Target, an anti-sigma factor antagonist from Rhodospirillales: MDFKTTNTGDATEVGMTGRLEFTDHDRLRDIVELLETPGMRRFIIEMSGLEFIDSAGLGMLLILQEEAETRNIKMIVRCPPGDVRRSIDLARLGEILTLEA

Starting nanobody: QVQLQESGGGSVQAGGSLKLSCAASGRTDSIKSMGWFRQAPGQDREFVATIFRSGGTNYADSVKGRFTISRDNAKNTGYLQMNSLKPEDTAVYYCAAAERPVLGNLDSYLYWGQGTQVTVSS

Folding the sequences together gives this model.
């Protein structure tokens, strides 16, 4: 997985491309540390460029959700219809995550 | 305990390209972010781009699509490829580094280079 960040006001957007898998733990760590950014109120995970997610990747989204909640940061997951969105839906993560199309 | 040295600055005509380099020395293992800032005469220092050790990137809106940041961890060197240069890109460019993943806030960067001049003529 490769990622790019974009800042707008009190929001940070993380755009993901490629595959989100177990081997992305260093990238997850960097993304989690971004939640320490002063003044951040919203954290957006943009998954439109992501082609694949496995069970480890789904767990990483849950880790990000928990870390954002601990810091009173609203996390939003943008995920259009497709294989990745189906994986999120099958795991029922919409009950935990704030999903947008 | 970290020193940064920029190189690759110079003069170019509008539409041209330059590649800046930032060589890091000292305790380079502690560097988790390498970034570029720029300052034009009479202006505040502004964020250009940053790259994390893991490869994640952040760009200022004014340079998106024209500039590409990269790093070679084995050489402890960061790079800024600047394409489609405009006179507005004329500034002193500073390399900066931080010990955690950080965004474009100046105060988050602990180490600074001396700067390299980039001049873009119309």
């Amino acid at each position: 997985m490769d990622f790019k960040t974009t800042n707008t006001g009190d929001a940070t957007e993380v755009g993901m491309t490629g595959r989100l898998e177990f081997t992305d733990h260093d990238r997850l760590r960097d993304i989690v540390e971004l939640l320490e950014t002063p003044g951040m109120r919203r954290f957006i995970i943009e998954m439109s460029g992501l082609e694949f997610i496995d069970s480890a990747g789904l767990g990483m989204l849950l880790i990000l959700q928990e870390e954002a909640e601990t810091r009173n940061i609203k996390m939003i997951v943008r995920c259009p219809p497709g294989d990745v969105r189906r994986s999120i839906d099958l795991a029922r993560l919409g009950e935990i995550l704030t999903l947008e199309a | 305990q970290v020193q940064l040295q920029e190189s690759g600055g110079g003069s170019v005509q509008a539409g041209g390209s330059l590649k800046l380099s930032c060589a890091a020395s000292g305790r380079t293992d502690s560097i988790k972010s390498m970034g570029w800032f720029r300052q034009a005469p009479g202006q505040d220092r502004e964020f250009v781009a940053t790259i994390f050790r893991s490869g994640g990137t952040n760009y200022a809106d004014s340079v998106k699509g024209r500039f590409t940041i990269s790093r070679d961890n084995a050489k402890n060197t960061g790079y800024l490829q600047m394409n489609s240069l405009k006179p507005e890109d004329t500034a002193v460019y500073y390399c900066a580094a931080a010990e955690r993943p950080v965004l474009g806030n100046l105060d988050s960067y602990l180490y600074w280079g001396q700067g390299t001049q980039v001049t873009v003529s119309s």

The site spans a target strand, from Phe3 to Asn7, and a helical face running from Asp26 toward Thr37. Nanobody residues are numbered sequentially along the chain, not by an antibody scheme. Each round makes a mutation in the parent, the best nanobody so far. All structures and binding effects here are computed, and only experiments could confirm them.

## Round 1

Problem: Phe52, in the nanobody's CDR2 loop, rests against the target's Phe3 and Leu34. Is F52L predicted to improve on the parent?

Solution: No, it is a large step backward, and no reliable binding pose emerges. Leucine is hydrophobic too, but probably cannot fill the space between these target residues as a broad, flat ring does.

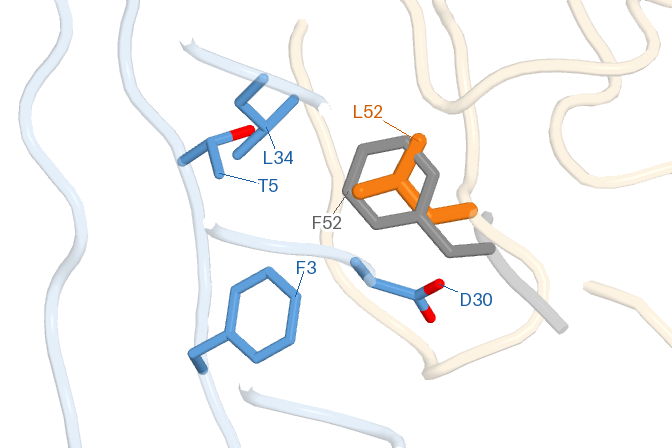
F52L near the target's Phe3, Thr5, Asp30 and Leu34, with the old side chain gray, the new one orange and target residues blue. These views use one predicted model apiece and draw its polar contacts as dashes; the discussion ignores those that don't recur across predictions.

## Round 2

Problem: Leu103, in CDR3, lies against the target's Leu34 and Thr37. Is L103F expected to hold the target more firmly?

Solution: No, far less firmly. The variant finds no convincing placement, which suggests that the larger, stiffer ring fits this spot poorly.

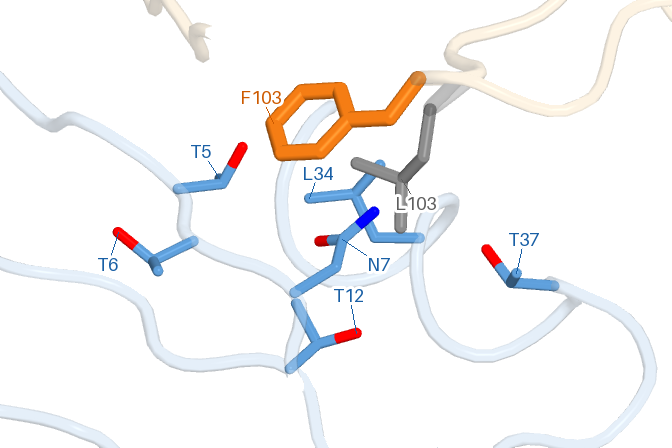
L103F, laid onto the parent's pose, near the target's Thr5, Leu34 and Thr37.

## Round 3

Problem: Ser54, in CDR2, touches the target's Arg27 and hydrogen-bonds to Asp30 through both backbone and side chain. Does S54L help or hinder predicted binding?

Solution: It hinders greatly, leaving no dependable pose. Leucine has no hydroxyl to offer Asp30, and its bulk may crowd the helix.

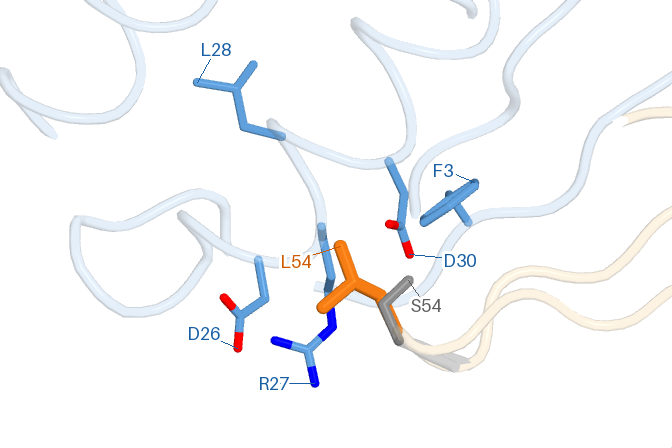
S54L, laid onto the parent's pose, near the target's Asp26, Arg27 and Asp30.

## Round 4

Problem: Tyr59, in CDR2, only grazes the target's Thr5. Is Y59D a predicted improvement?

Solution: Yes, and it is carried forward. Asp59 also just brushes Thr5, so direct contacts do not explain the gain. A negative charge may suit the neighbourhood of the target's Lys4.

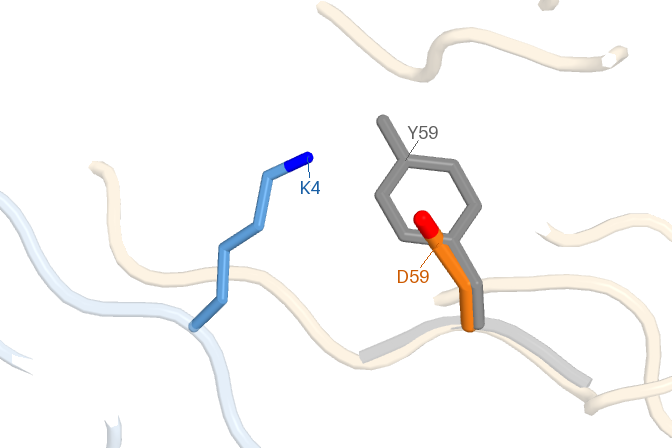
Y59D beside the target's Lys4.

## Round 5

Problem: Asn58, in CDR2, leans on the target's Thr5 and hydrogen-bonds to its backbone and side chain. Does N58H tighten the modelled grip?

Solution: Yes, and it joins Y59D in the parent. His58 keeps those bonds and extends its packing to the target's Thr6. Elsewhere, Asp59 gains a salt bridge with the target's Lys4, and the Ser54 backbone bonds to Arg27. The polar ring probably covers more of the strand and helps seat the whole loop.

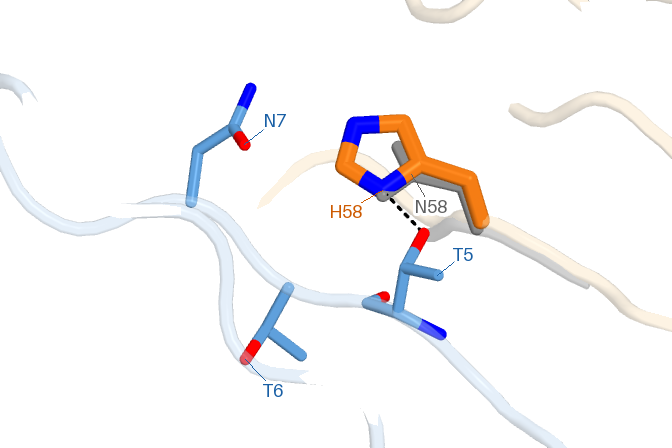
N58H beside the target's Thr5, Thr6 and Asn7.

## Round 6

Problem: Thr57, in CDR2, pairs backbone to backbone with the target's Phe3 and Thr5. Is T57V a help, a hindrance or neither for predicted binding?

Solution: Neither, really, so the parent stays. Val57 preserves the pairing and adds contact with the target's Lys4. The backbone seems to do the work here, and both side chains have the branched shape that suits a strand.

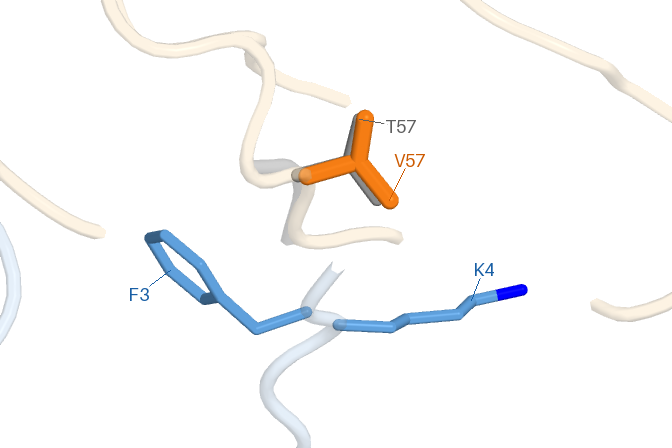
T57V beside the target's Phe3 and Lys4.

## Round 7

Problem: The nanobody's Ser54 now touches the target's Asp26 and Arg27, bonding to Arg27 and Asp30 through its backbone and to Asp30 through its hydroxyl. Is S54G computed to outdo the parent?

Solution: No, it is a step backward. Gly54 retains the backbone bonds but gives up the packing and the hydroxyl bond. Both the hydroxyl and a modest size seem to matter.

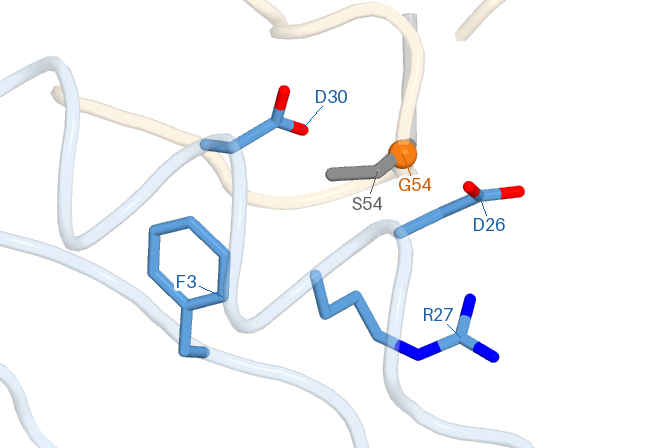
S54G near the target's Phe3, Asp26, Arg27 and Asp30.

## Round 8

Problem: Lys32, in CDR1, forms a salt bridge with the target's Glu33 in the starting design but has no stable contact in the current parent. Is K32N expected to bind more firmly?

Solution: Yes, and the parent now carries K32N+N58H+Y59D. Asn32 hydrogen-bonds to the target's Asp30, although the Ser54 backbone loses its bond to Arg27. A short amide with a steady partner is probably worth more than a long, mobile lysine.

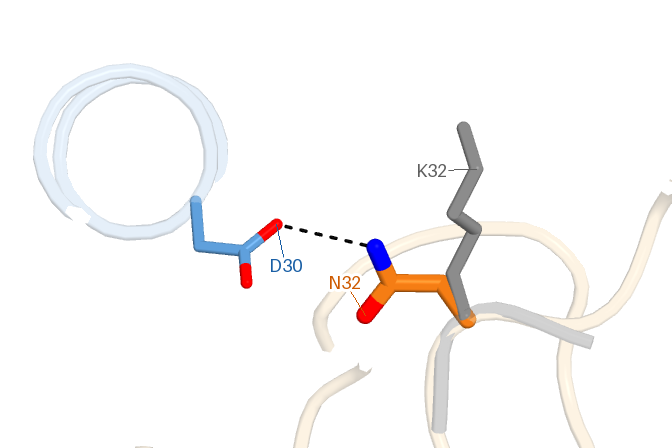
K32N beside the target's Asp30.

## Round 9

Problem: Pro101, in CDR3, nestles against the target's Asp30, Glu33 and Leu34. What is the predicted verdict on P101R?

Solution: A severe hindrance, with no trustworthy pose. The nearby acids might seem to invite arginine, but proline's compact ring and its restraint on the loop probably matter more than charge.

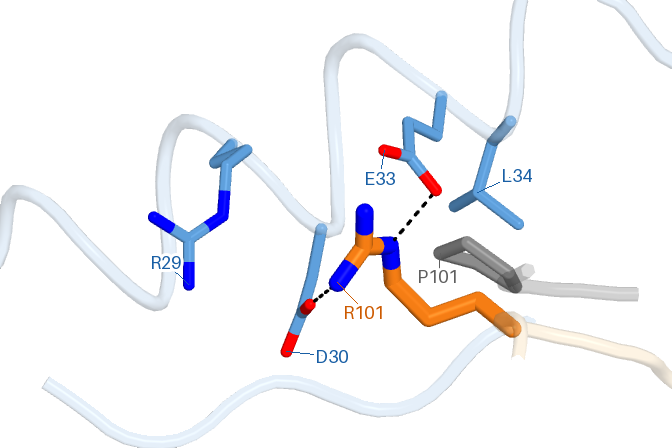
P101R near the target's Arg29, Asp30, Glu33 and Leu34.

## Round 10

Problem: P101Y replaces the same CDR3 proline, which contacts the target's Asp30, Glu33 and Leu34. Is it a predicted improvement?

Solution: No, it falls far behind, and its placement is uncertain. Tyrosine's ring is much larger and does not tie back to the backbone, so it likely reproduces neither proline's fit nor its stiffness.

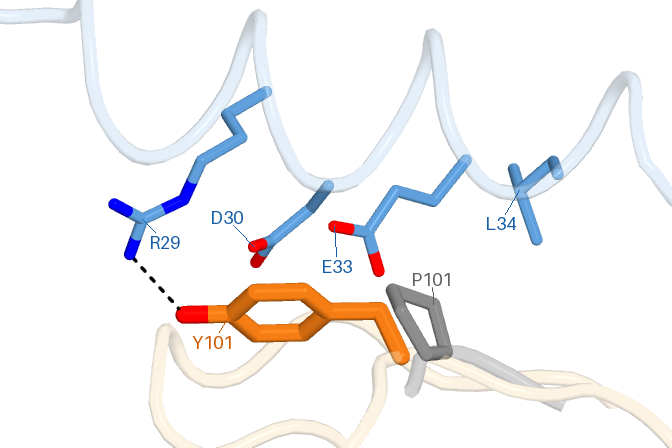
P101Y near the target's Arg29, Asp30, Glu33 and Leu34.

## Round 11

Problem: The nanobody's Phe52 still sits against the target's Phe3 and Leu34. Does F52N give a firmer modelled hold?

Solution: No, a far weaker one, without a credible pose. A small polar amide is presumably a poor partner for these hydrophobic side chains.

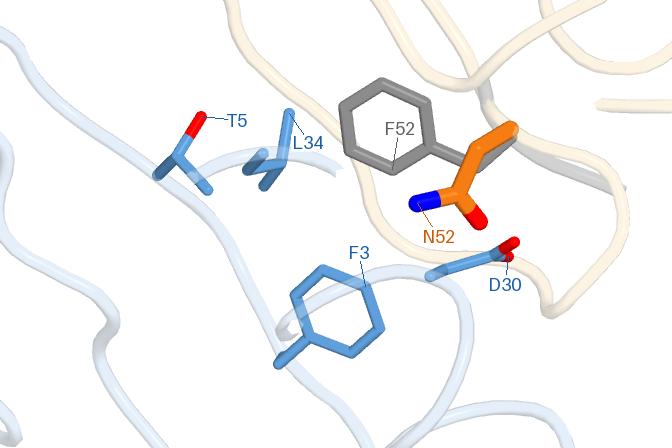
F52N, laid onto the parent's pose, near the target's Phe3, Thr5, Asp30 and Leu34.

## Round 12

Problem: The nanobody's Ser54 touches the target's Asp26 and Arg27 and hydrogen-bonds to Asp30. Does S54R help or hinder predicted binding?

Solution: It hinders greatly. Arg54 forms a salt bridge with the target's Asp30, bonds to the backbone of Asp26 and packs along the helix, but it also brings positive charge close to the target's Arg29. Repulsion may contribute, though the leucine result suggests that bulk is a problem too.

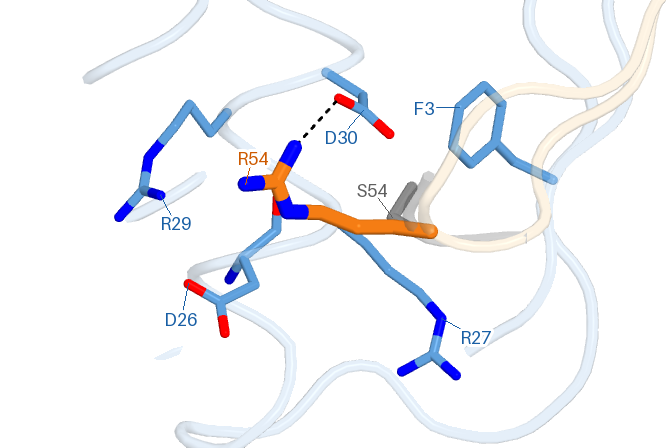
S54R near the target's Asp26, Arg27, Arg29 and Asp30.

## Round 13

Problem: Gly56, in CDR2, makes only glancing contact with the target's Phe3. Is G56Q predicted to beat the parent?

Solution: No, it is much worse and yields no reliable pose. Glycine may allow a backbone turn or a close approach that a side chain would disturb.

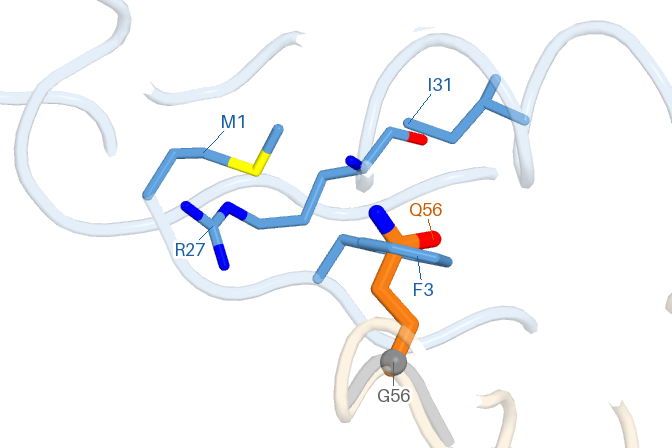
G56Q, laid onto the parent's pose, near the target's Met1, Phe3, Arg27 and Ile31.

## Round 14

Problem: F52S changes the CDR2 residue that meets the target's Phe3 and Leu34. Is the target expected to be held more firmly?

Solution: No, far less firmly. Ser52 hydrogen-bonds to the target's Asp30 and Leu103 gains contact with Thr5, but the ring's packing is gone and His58 loses a bond to Thr5. With leucine and asparagine also faring badly, the large aromatic surface looks hard to replace.

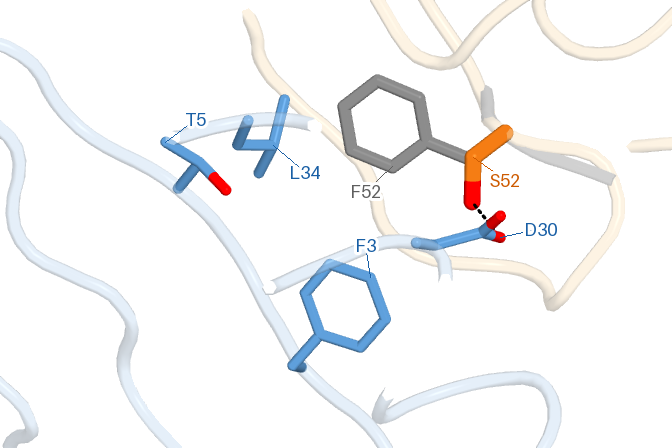
F52S near the target's Phe3, Thr5, Asp30 and Leu34.

## Round 15

Problem: G56S puts a small side chain on the nanobody's Gly56, which skims the target's Phe3. What is the predicted verdict?

Solution: A major hindrance, with no convincing placement. That even serine is too much points to a need for glycine's backbone freedom or its lack of a side chain.

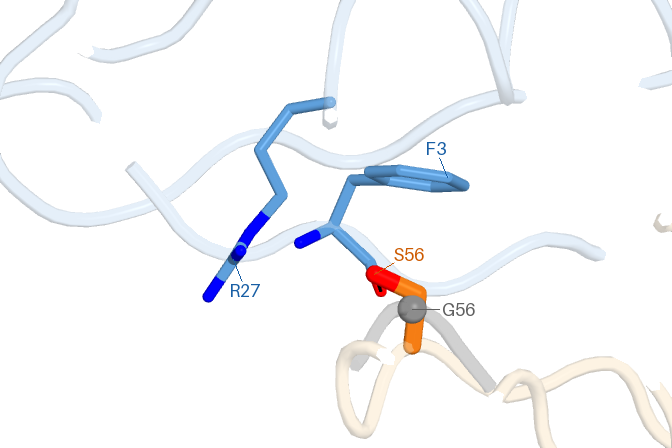
G56S near the target's Phe3 and Arg27.

## Round 16

Problem: G56F places an aromatic ring at that glycine, lightly in touch with the target's Phe3. Is this a predicted improvement?

Solution: No, it is a large setback. The nanobody adopts a different pose, with Phe56 against the target's Leu58, Gly59 and Leu62. The ring probably cannot be accommodated in the original arrangement, and the new hydrophobic contacts do not compensate.

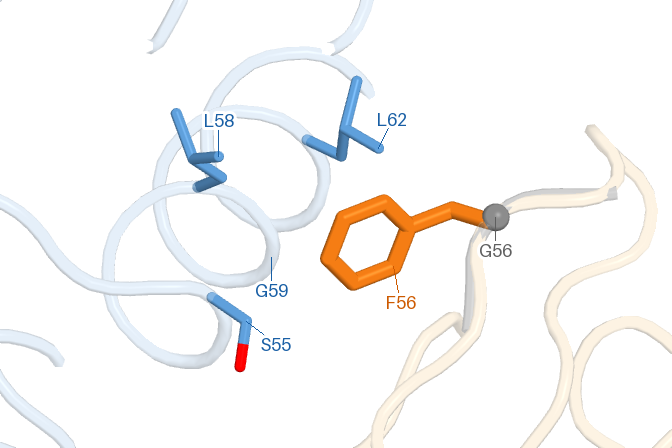
G56F near the target's Ser55, Leu58, Gly59 and Leu62, with the parent laid onto the variant's pose.

## Round 17

Problem: S54G returns, now in the parent carrying Asn32, where Ser54 touches the target's Asp26 and Arg27 and bonds to Asp30. Is modelled binding firmer?

Solution: No, it is again weaker. Gly54 makes backbone bonds to the target's Arg27 and Asp30 but lacks serine's packing and hydroxyl. Asn32's bond to Asp30 apparently does not make Ser54 dispensable.

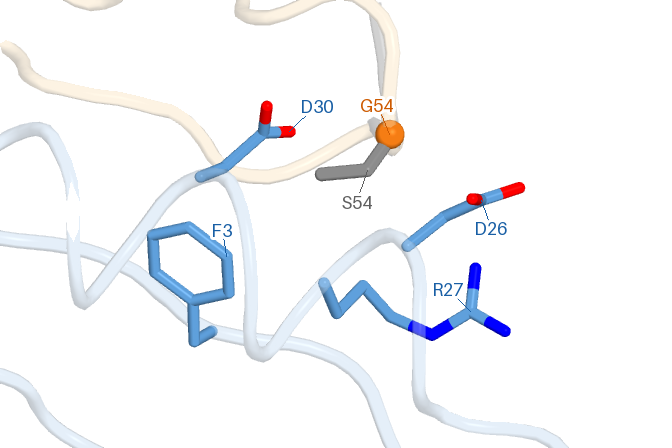
S54G near the target's Phe3, Asp26, Arg27 and Asp30.

## Round 18

Problem: The nanobody's Gly56 has just faint contact with the target's Phe3. Does G56D help or hinder predicted binding?

Solution: It hinders badly, and no dependable pose emerges. Small, large, polar and charged replacements all fare poorly here, so the loss of glycine itself is the likeliest cause.

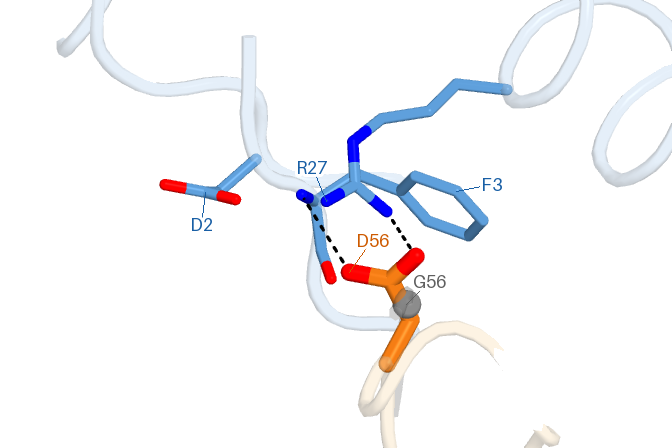
G56D near the target's Asp2, Phe3 and Arg27.

## Round 19

Problem: The nanobody's Pro101 lies against the target's Asp30, Glu33 and Leu34. Is P101I computed to improve on the parent?

Solution: No, it is far worse. Ile101 touches the same residues and adds a backbone hydrogen bond to Glu33, but Phe52 loses contact with the target's Leu34. Proline's compact, rigid shape may be what lets the neighbouring side chains seat properly.

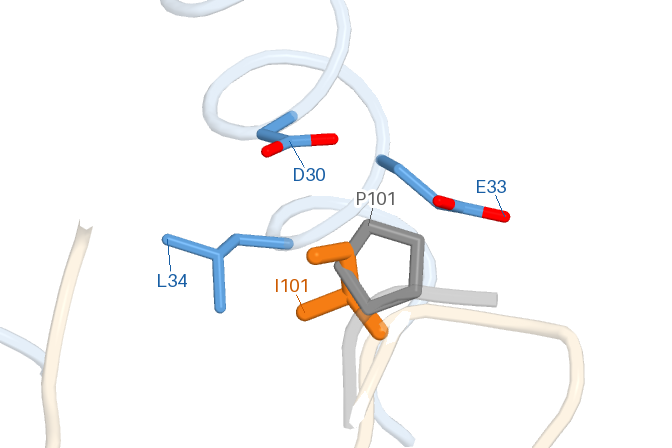
P101I beside the target's Asp30, Glu33 and Leu34.

## The final design

The best design is K32N+N58H+Y59D. It is predicted to bind far better than the starting nanobody, and its interface is modelled with confidence.

Final sequence: QVQLQESGGGSVQAGGSLKLSCAASGRTDSINSMGWFRQAPGQDREFVATIFRSGGTHDADSVKGRFTISRDNAKNTGYLQMNSLKPEDTAVYYCAAAERPVLGNLDSYLYWGQGTQVTVSS

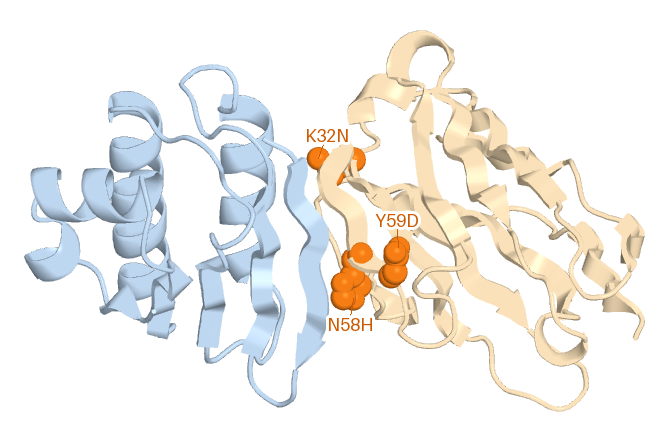
The whole final complex, with the target pale blue, the nanobody pale orange and the side chains that differ from the start as orange spheres.

## What this target wants

Along the target's strand, the predictions favor backbone pairing with Phe3 and Thr5 from nanobody position 57, where threonine and valine serve about equally. They prefer histidine at 58, bonding to Thr5 and reaching Thr6, and aspartate at 59, opposite Lys4.

At the hydrophobic patch formed by the target's Phe3 and Leu34, they favor the nanobody's aromatic Phe52, with Leu103 and the compact Pro101 also covering Leu34. The target's Asp30 is best met by short, neutral hydrogen-bond donors, the nanobody's Ser54 and Asn32. Position 56 should stay glycine, despite how little it touches.

The predictions argue against shrinking Phe52, enlarging Leu103 to phenylalanine, replacing Pro101 or Gly56, and either adding bulk at 54 or removing its hydroxyl. A new hydrogen bond or salt bridge does not appear to repay the loss of a close fit at these positions.